Our target is the UPF0102 protein A2Y33_03035, from an unclassified member of the Spirochaetota. The site takes in one face of a helix, the loop and strand that follow it, and the end of the chain. Our binder is a nanobody of 113 residues. Every structure and every change in binding here comes from computer prediction, with nothing measured at the bench.

The target sequence is: MAKSNKAFGDYGEDIAGRYLEGLGYRLLAKNYRNRYGEIDLILLDNGVLVLAEVKIRRNPDDAGLEDTISMTKIKKILKCAEIYLEGNVVEFKEMRIDAVLVLEGSGAQRINHIKDIY

The starting nanobody is: QVQLVESGGGLVQPGRSLRLSCAASGYKIRSSSMAWYRQAPGKQRELVASIGLAGDTDYADSVKGRFTISRDNGKNTVYLQMNSLKPEDTAVYYCNVRSPDYWGQGTQVTVSS

A model of the two together, with the target as the first chain:
């Protein structure tokens, strides 16, 4: 995994956020961090709490989502979410972790959205 | 409609074991931290054990080493294994989902000779 700079990552998160909002998700938080880790996007999809991990790539050869989201990262996201939920009243019936890969190669921007990777 | 149904309580002698179960319906327990609380006569309800989203567990000092919380997301059930029971463990035990906050109706555990 290569993240060339903070601005490129933020740009990827903006793209992913707009994409998910376009699907009807409601954005609750962006770049949420605490002592356990970070969650790129927190959203609601019709009563489902969605924790989205966003990756952005310029090189299509780096497009393997399963290679970039380890069980260690998933555990950090879950611990981070516990703290978020202690401080924020959110009604939901189910929670899931999604991966959103934004590909910015030559040509059109592409988004690969994989639901419920955990 | 969310329901949490506790079972496995009863009257047992000191030193014996019980296993409590909390079966959930209308809600997937993998989505929340789960906990067991208890309330003894004349006392406030107290946290006994919790299990977080990532599987981390925490226990009240009075039960540490004797009680074990676990969950089976496939069966949508949370368990409390209670070993080496003492009379002071006598209480109504409640299952709880944290955020959103749901409670069961409780199951009585009585430890007496």
């Amino acid at each position: 995994m290569a993240k060339s700079n903070k601005a490129f990552g933020d740009y990827g998160e903006d793209i992913a956020g707009r994409y998910l909002e376009g699907l009807g998700y409601r954005l609750l938080a962006k770049n949420y961090r605490n002592r356990y880790g970070e969650i790129d996007l927190i959203l609601l999809d019709n009563g489902v709490l969605v924790l989205a991990e966003v990756k952005i790539r310029r090189n299509p050869d780096d497009a393997g989502l399963e290679d970039t989201i380890s069980m260690t990262k998933i555990k950090k996201i879950l611990k981070c979410a516990e703290i978020y939920l202690e401080g924020n009243v959110v009604e939901f019936k189910e929670m899931r972790i999604d991966a959103v890969l934004v590909l910015e190669g030559s040509g059109a921007q592409r988004i690969n959205h994989i639901k419920d990777i955990y | 409609q969310v329901q949490l149904v506790e079972s496995g309580g009863g009257l047992v002698q000191p030193g014996r074991s019980l296993r409590l179960s909390c079966a959930a319906s209308g809600y997937k327990i993998r989505s929340s931290s789960m906990a067991w609380y208890r309330q003894a006569p004349g006392k406030q309800r107290e946290l006994v054990a919790s299990i977080g989203l990532a599987g981390d567990t925490d226990y009240a000092d009075s039960v540490k080493g004797r009680f074990t919380i676990s969950r089976d997301n496939g069966k949508n059930t949370v368990y409390l294994q209670m070993n080496s029971l003492k009379p002071e463990d006598t209480a109504v035990y409640y299952c709880n989902v944290r955020s959103p906050d749901y409670w069961g109706q409780g199951t009585q555990v009585t430890v007496s000779s």

Numbering runs sequentially along each chain, with no antibody scheme. At the outset, the binder's CDR1 lies along the target's K93, E94 and M95 and reaches D116. CDR2 sits on the helix around target E82, and CDR3 meets target L85 and F92. Each new design is made from the best so far, which we call the working design.

We begin with the binder carrying S to N at position 33, G to N at position 52 and P to L at position 100, which is predicted to bind far less well than the working design. Binder S33 had hydrogen bonded to target E82, with G52 close by, while P100 rested on target F92. The variant has no reliable placement, so crowding around E82 is only a guess.

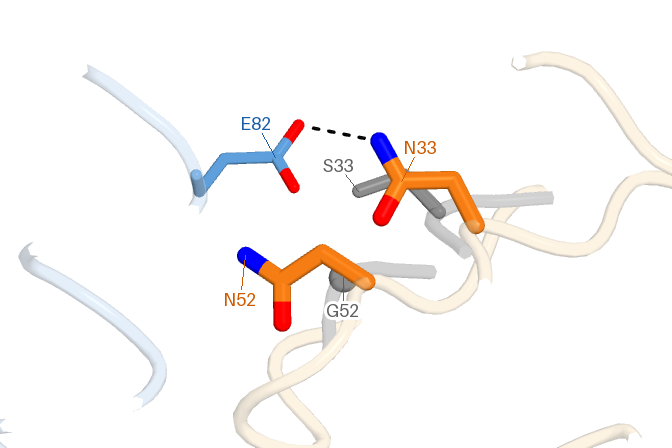
S to N at position 33 and G to N at position 52 near target E82, with old side chains gray, new ones orange and target residues blue. Here and below, any dashes link polar atoms that lie close in one sampled model; a bond that most other predictions lack is treated as absent in the text.

With R to H at position 30, G to S at position 52 and L to R at position 53, we get a much worse predicted binder. Binder R30 had formed a salt bridge with target D116, and L53 had nestled against target L78, E82 and M95. No trustworthy pose emerges, but a charged arginine may suit that largely greasy patch poorly.

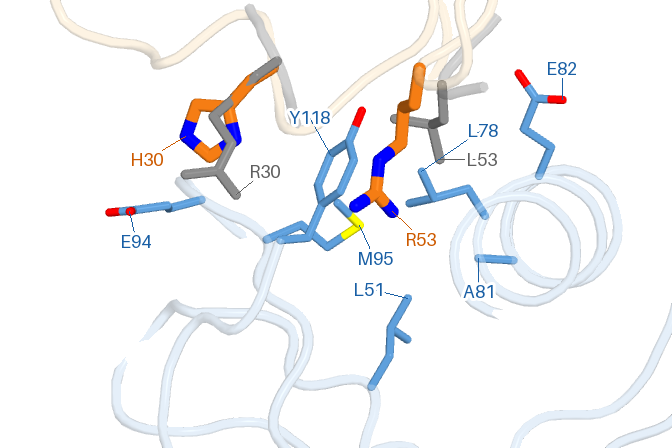
L to R at position 53 and R to H at position 30, overlaid on the earlier pose near target L78, E82, M95 and Y118.

Together, R to I at position 30, G to F at position 55 and S to A at position 99 greatly destabilize the modelled complex. Its geometry becomes uncertain. Isoleucine cannot replace the salt bridge to target D116, nor alanine the serine's hydrogen bond to the backbone of target L85. Binder G55 had no lasting contact to lose.

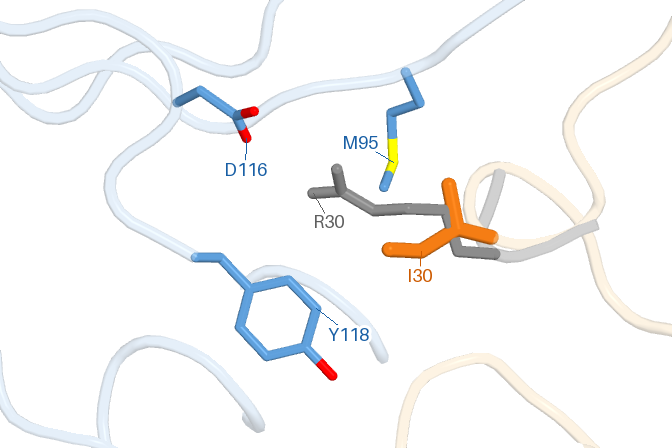
R to I at position 30, overlaid on the earlier pose near target M95, D116 and Y118.

The predicted outcome of R to E at position 30 with D to Q at position 56 is a large loss of engagement. Binder D56 had only grazed target K79. We have no dependable pose, though an acid in place of R30 would plausibly repel target D116.

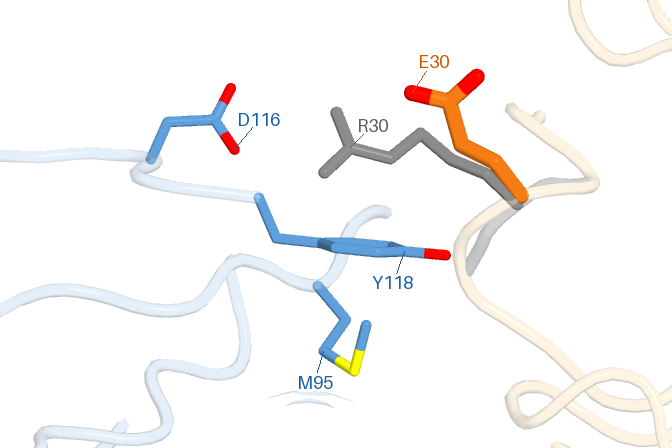
R to E at position 30, overlaid on the earlier pose near target M95, D116 and Y118.

With R to Y at position 30 and A to G at position 54, predicted engagement fades sharply. The binder finds no clear position. It gives up both the charge that paired with target D116 and the methyl group that leaned on target K79.

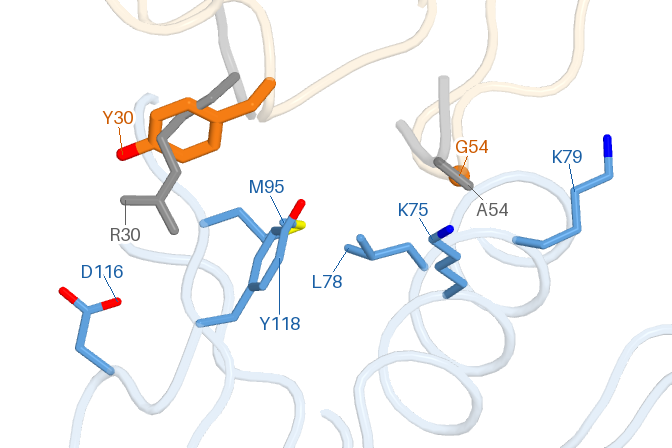
R to Y at position 30 and A to G at position 54, with target K75, K79, D116 and Y118.

Next is the binder carrying Y to Q at position 27 and L to M at position 53, which outperforms the working design in predicted binding. Binder Q27 still lies against target K93 and adds a hydrogen bond to the backbone of target F92. Binder M53 trades target L78 for A81 and L85 while keeping E82 and M95, perhaps because an unbranched chain reaches further along the helix. Binder K28 also gains a backbone hydrogen bond with target K93, though S31 loses its hold on the strand. Both edits go forward as the working design.

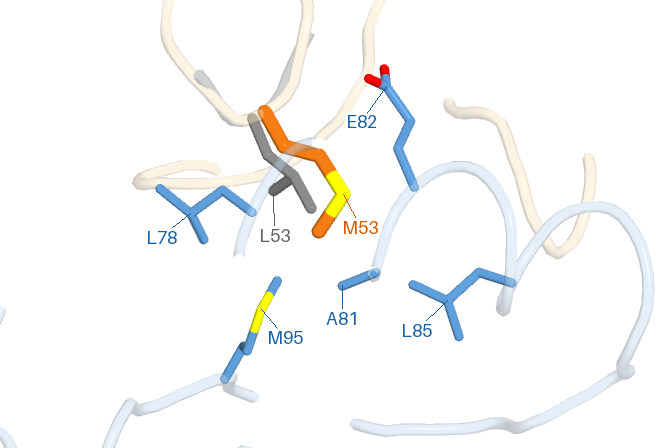
L to M at position 53 among target L78, A81, E82, L85 and M95.

The design with K to T at position 28 and G to P at position 52 is a worse predicted binder. Binder T28 keeps the backbone bond to target K93 and still touches target E94, but the salt bridge to E94 is gone. P52, like the glycine, only skims target E82. The lost charge or the stiffer CDR2 could be responsible.

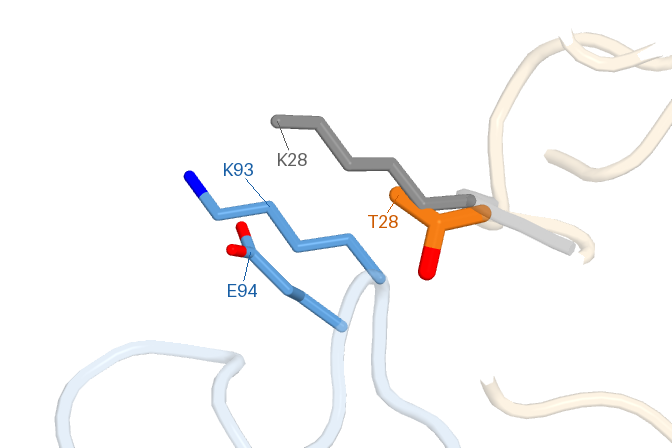
K to T at position 28 beside target K93 and E94.

Changing G to V at position 26 and D to A at position 56 strongly destabilizes the predicted complex, leaving no credible pose. Binder G26 had merely brushed target F92 and K93, and D56 sat near the like charge of target E82. Those contacts do not explain the loss.

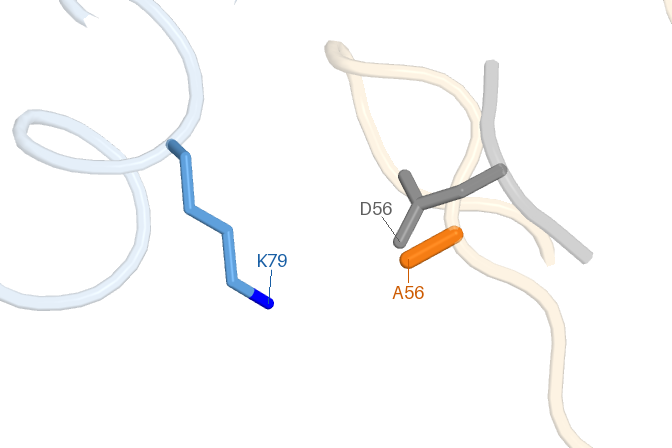
D to A at position 56 near target K79.

For M to H at position 53, A to Y at position 54 and D to G at position 56, the computed outcome is a heavy loss. The placement is unresolved. A polar ring replaces the methionine on target A81, L85 and M95, and a bulky one replaces the alanine against target K75 and K79. Either might fit badly.

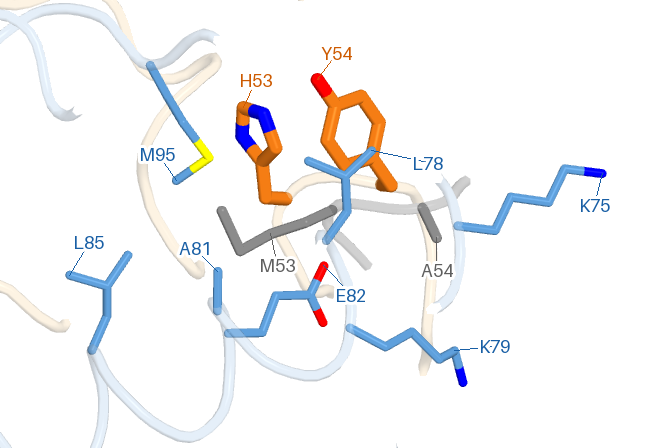
M to H at position 53 and A to Y at position 54, with target K75, K79, A81, L85 and M95.

With R to Y at position 30, S to I at position 33 and D to N at position 56, engagement is expected to fall steeply. Binder Y30 loses the salt bridge to target D116 and a hydrogen bond to the backbone of target M95. I33 still touches target E82 but cannot hydrogen bond to it. N56 removes the like charge near E82, yet any relief appears outweighed.

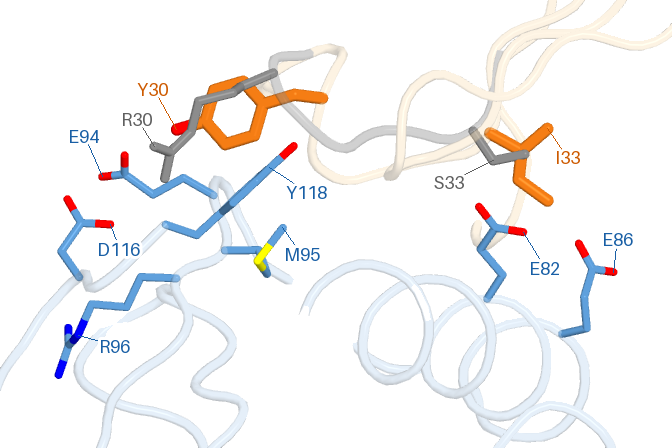
R to Y at position 30 and S to I at position 33, with target E82, E94, M95 and D116.

Now take the binder carrying R to K at position 30 and S to A at position 99, which roughly matches the working design in predicted binding. Binder K30 rests against target Y118 and no longer bridges to D116. A99 stays against target L85 without the hydrogen bond. So positive charge at position 30 may matter more than one particular salt bridge. We keep the working design.

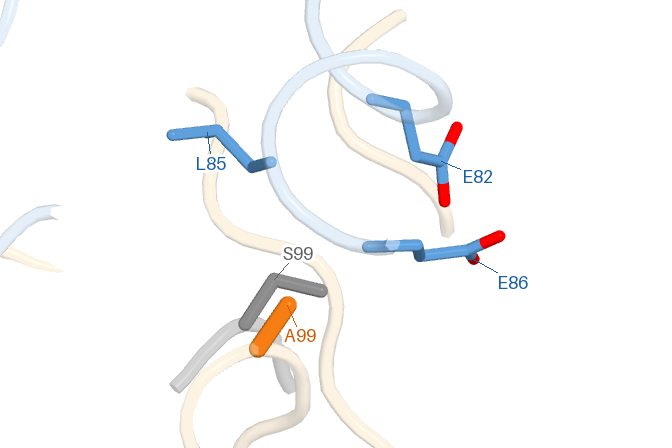
S to A at position 99 beside target E82, L85 and E86.

With G to W at position 26, Q to W at position 27 and A to E at position 54, we have a far poorer predicted binder. No convincing pose remains. The tryptophans may crowd target F92 and K93, and any attraction between binder E54 and target K75 or K79 fails to compensate.

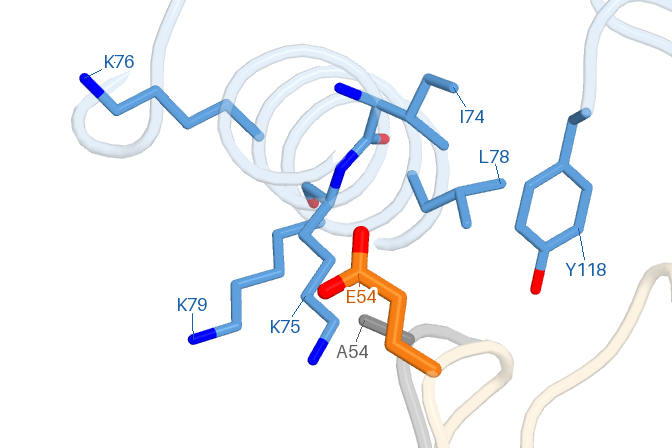
A to E at position 54, overlaid on the earlier pose near target K75, L78 and K79.

The pair S to T at position 33 and M to Y at position 53 severely destabilizes the modelled complex. Both binder positions had pressed against target E82. The new arrangement is uncertain, but a branched threonine and a rigid ring may be too much for that space.

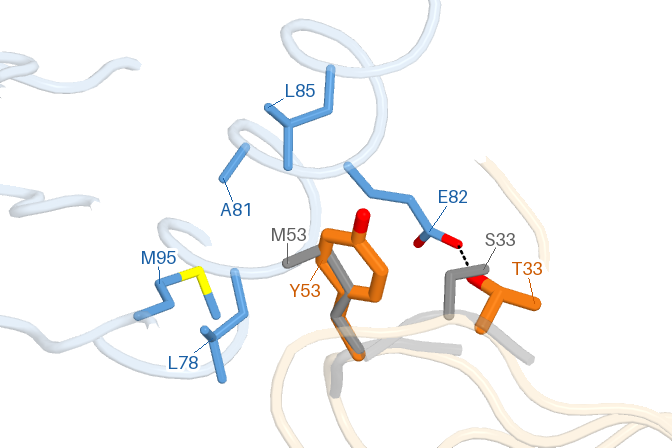
M to Y at position 53 and S to T at position 33, with target L78, A81, E82, L85 and M95.

The predicted outcome of S to Y at position 31, A to P at position 54 and S to H at position 99 is an improvement. Where binder S31 hardly reached the target, Y31 settles against L78, M95, I97 and Y118 and hydrogen bonds to the Y118 backbone. Binder P54 adds target L78 to K75 and K79, and H99 exchanges its backbone hydrogen bond to target L85 for contact spanning L85 and E86. Binder D56 also forms a salt bridge with target K79. Covering more hydrophobic surface probably helps, though no edit is isolated. This becomes the working design.

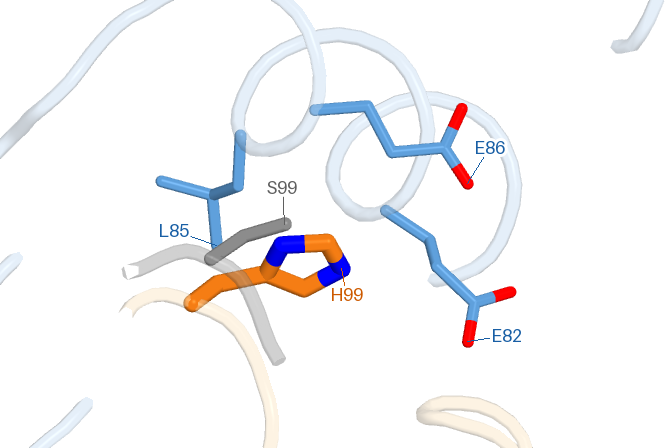
S to H at position 99 beside target E82, L85 and E86.

With Q to Y at position 27 and I to V at position 29, predicted engagement intensifies. The restored binder Y27 lies against target K93, as the glutamine did, and neither residue at position 29 holds a contact. The gains come elsewhere: binder V2 meets target K93, and P100 meets target E91 and F92. The binder may be seating better on that loop, and we carry both edits forward.

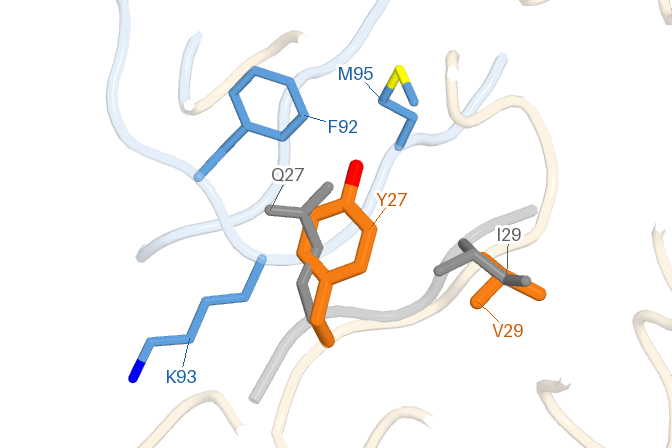
Q to Y at position 27 and I to V at position 29, with target F92, K93 and M95.

Here is the binder carrying Y to G at position 31 and M to L at position 53, which is predicted to underperform the working design. Binder G31 gives up target L78, I97 and Y118 and scarcely reaches M95. L53 stays on the helix but lets go of target L85 and M95. Both edits uncover hydrophobic surface, a likely reason for the decline.

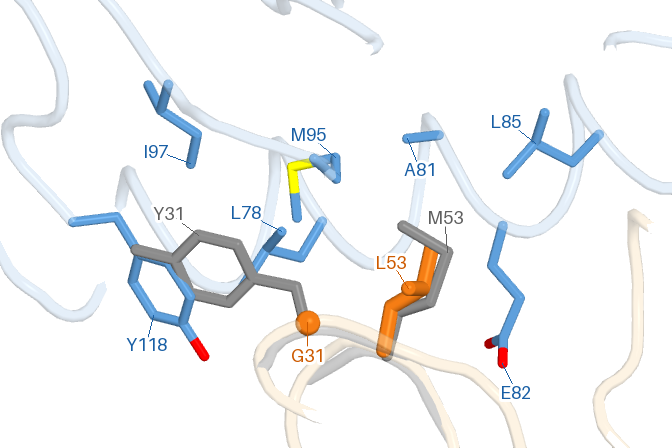
M to L at position 53 and Y to G at position 31, with target L78, L85, M95, I97 and Y118.

The design with Y to L at position 27 and R to L at position 30 is a much weaker predicted binder. Binder L27 only brushes target K93, and L30 loses the salt bridge to target D116 with nothing in its place. Binder K28 gains a salt bridge to target E94, apparently too little to make up for it.

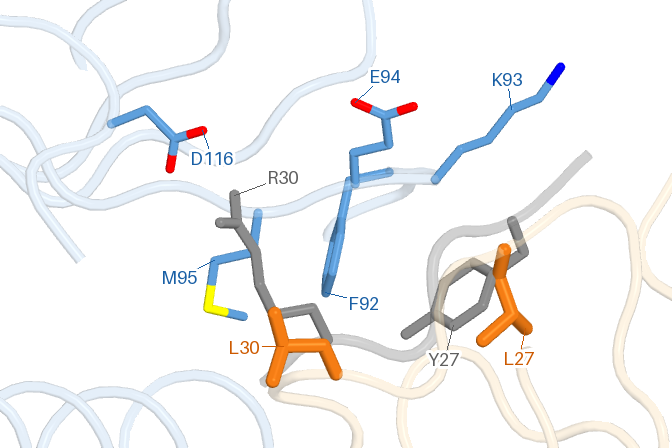
R to L at position 30 and Y to L at position 27, with target F92, K93, E94 and D116.

Changing K to N at position 28 and R to N at position 30 greatly destabilizes the predicted complex. Neither asparagine holds on where the basic residues had met target K93, E94 and D116. The binder shifts, and its Y31 leaves target L78 for F92 and E94. This suggests the long basic side chains help keep CDR1 in register.

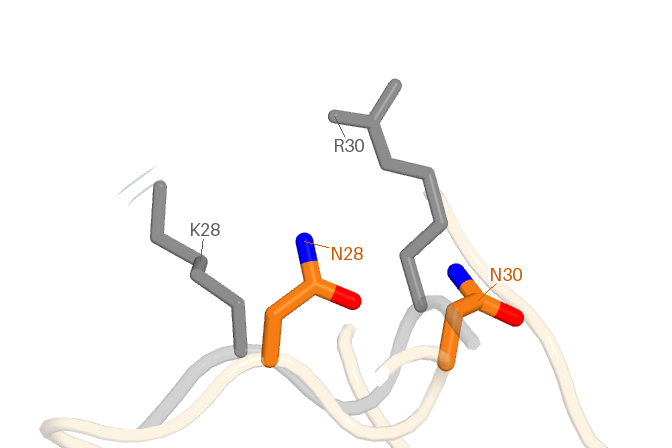
R to N at position 30 and K to N at position 28, with the old binder overlaid on the new pose and no target residue close enough to draw.

The best design overall is the one that took Q to Y at position 27 and I to V at position 29. It differs from the start by V29, Y31, M53, P54 and H99, and is predicted to bind far better, with a confidently modelled interface.

Its sequence is: QVQLVESGGGLVQPGRSLRLSCAASGYKVRYSSMAWYRQAPGKQRELVASIGMPGDTDYADSVKGRFTISRDNGKNTVYLQMNSLKPEDTAVYYCNVRHPDYWGQGTQVTVSS

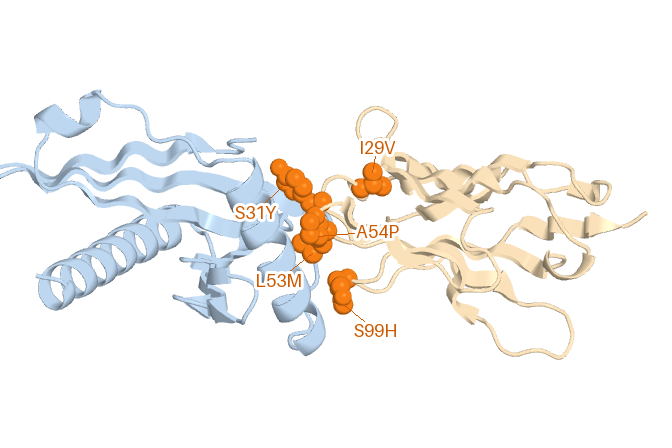
The whole final complex, with the target pale blue, the binder pale orange and side chains that differ from the start as orange spheres.

So what does this target want? Our edits always came in groups, so each preference is an inference. The predictions favor a hydrophobic core, with tyrosine at binder position 31 over target L78, M95, I97 and Y118, flexible methionine at 53 along A81 and L85, and compact proline at 54 against K75, L78 and K79. They favor basic side chains at binder positions 28 and 30, facing target E94 and D116, and a small serine at 33 to hydrogen bond with target E82. At the rim, binder Y27 rests on target K93, H99 on L85 and E86, and P100 on E91 and F92.

The predictions argue against removing the positive charge at binder position 30, putting rings or arginine at 53, or enlarging 33. They also counsel caution with binder G26, G52 and D56: their contacts look unimpressive, yet every design that changed one fared worse.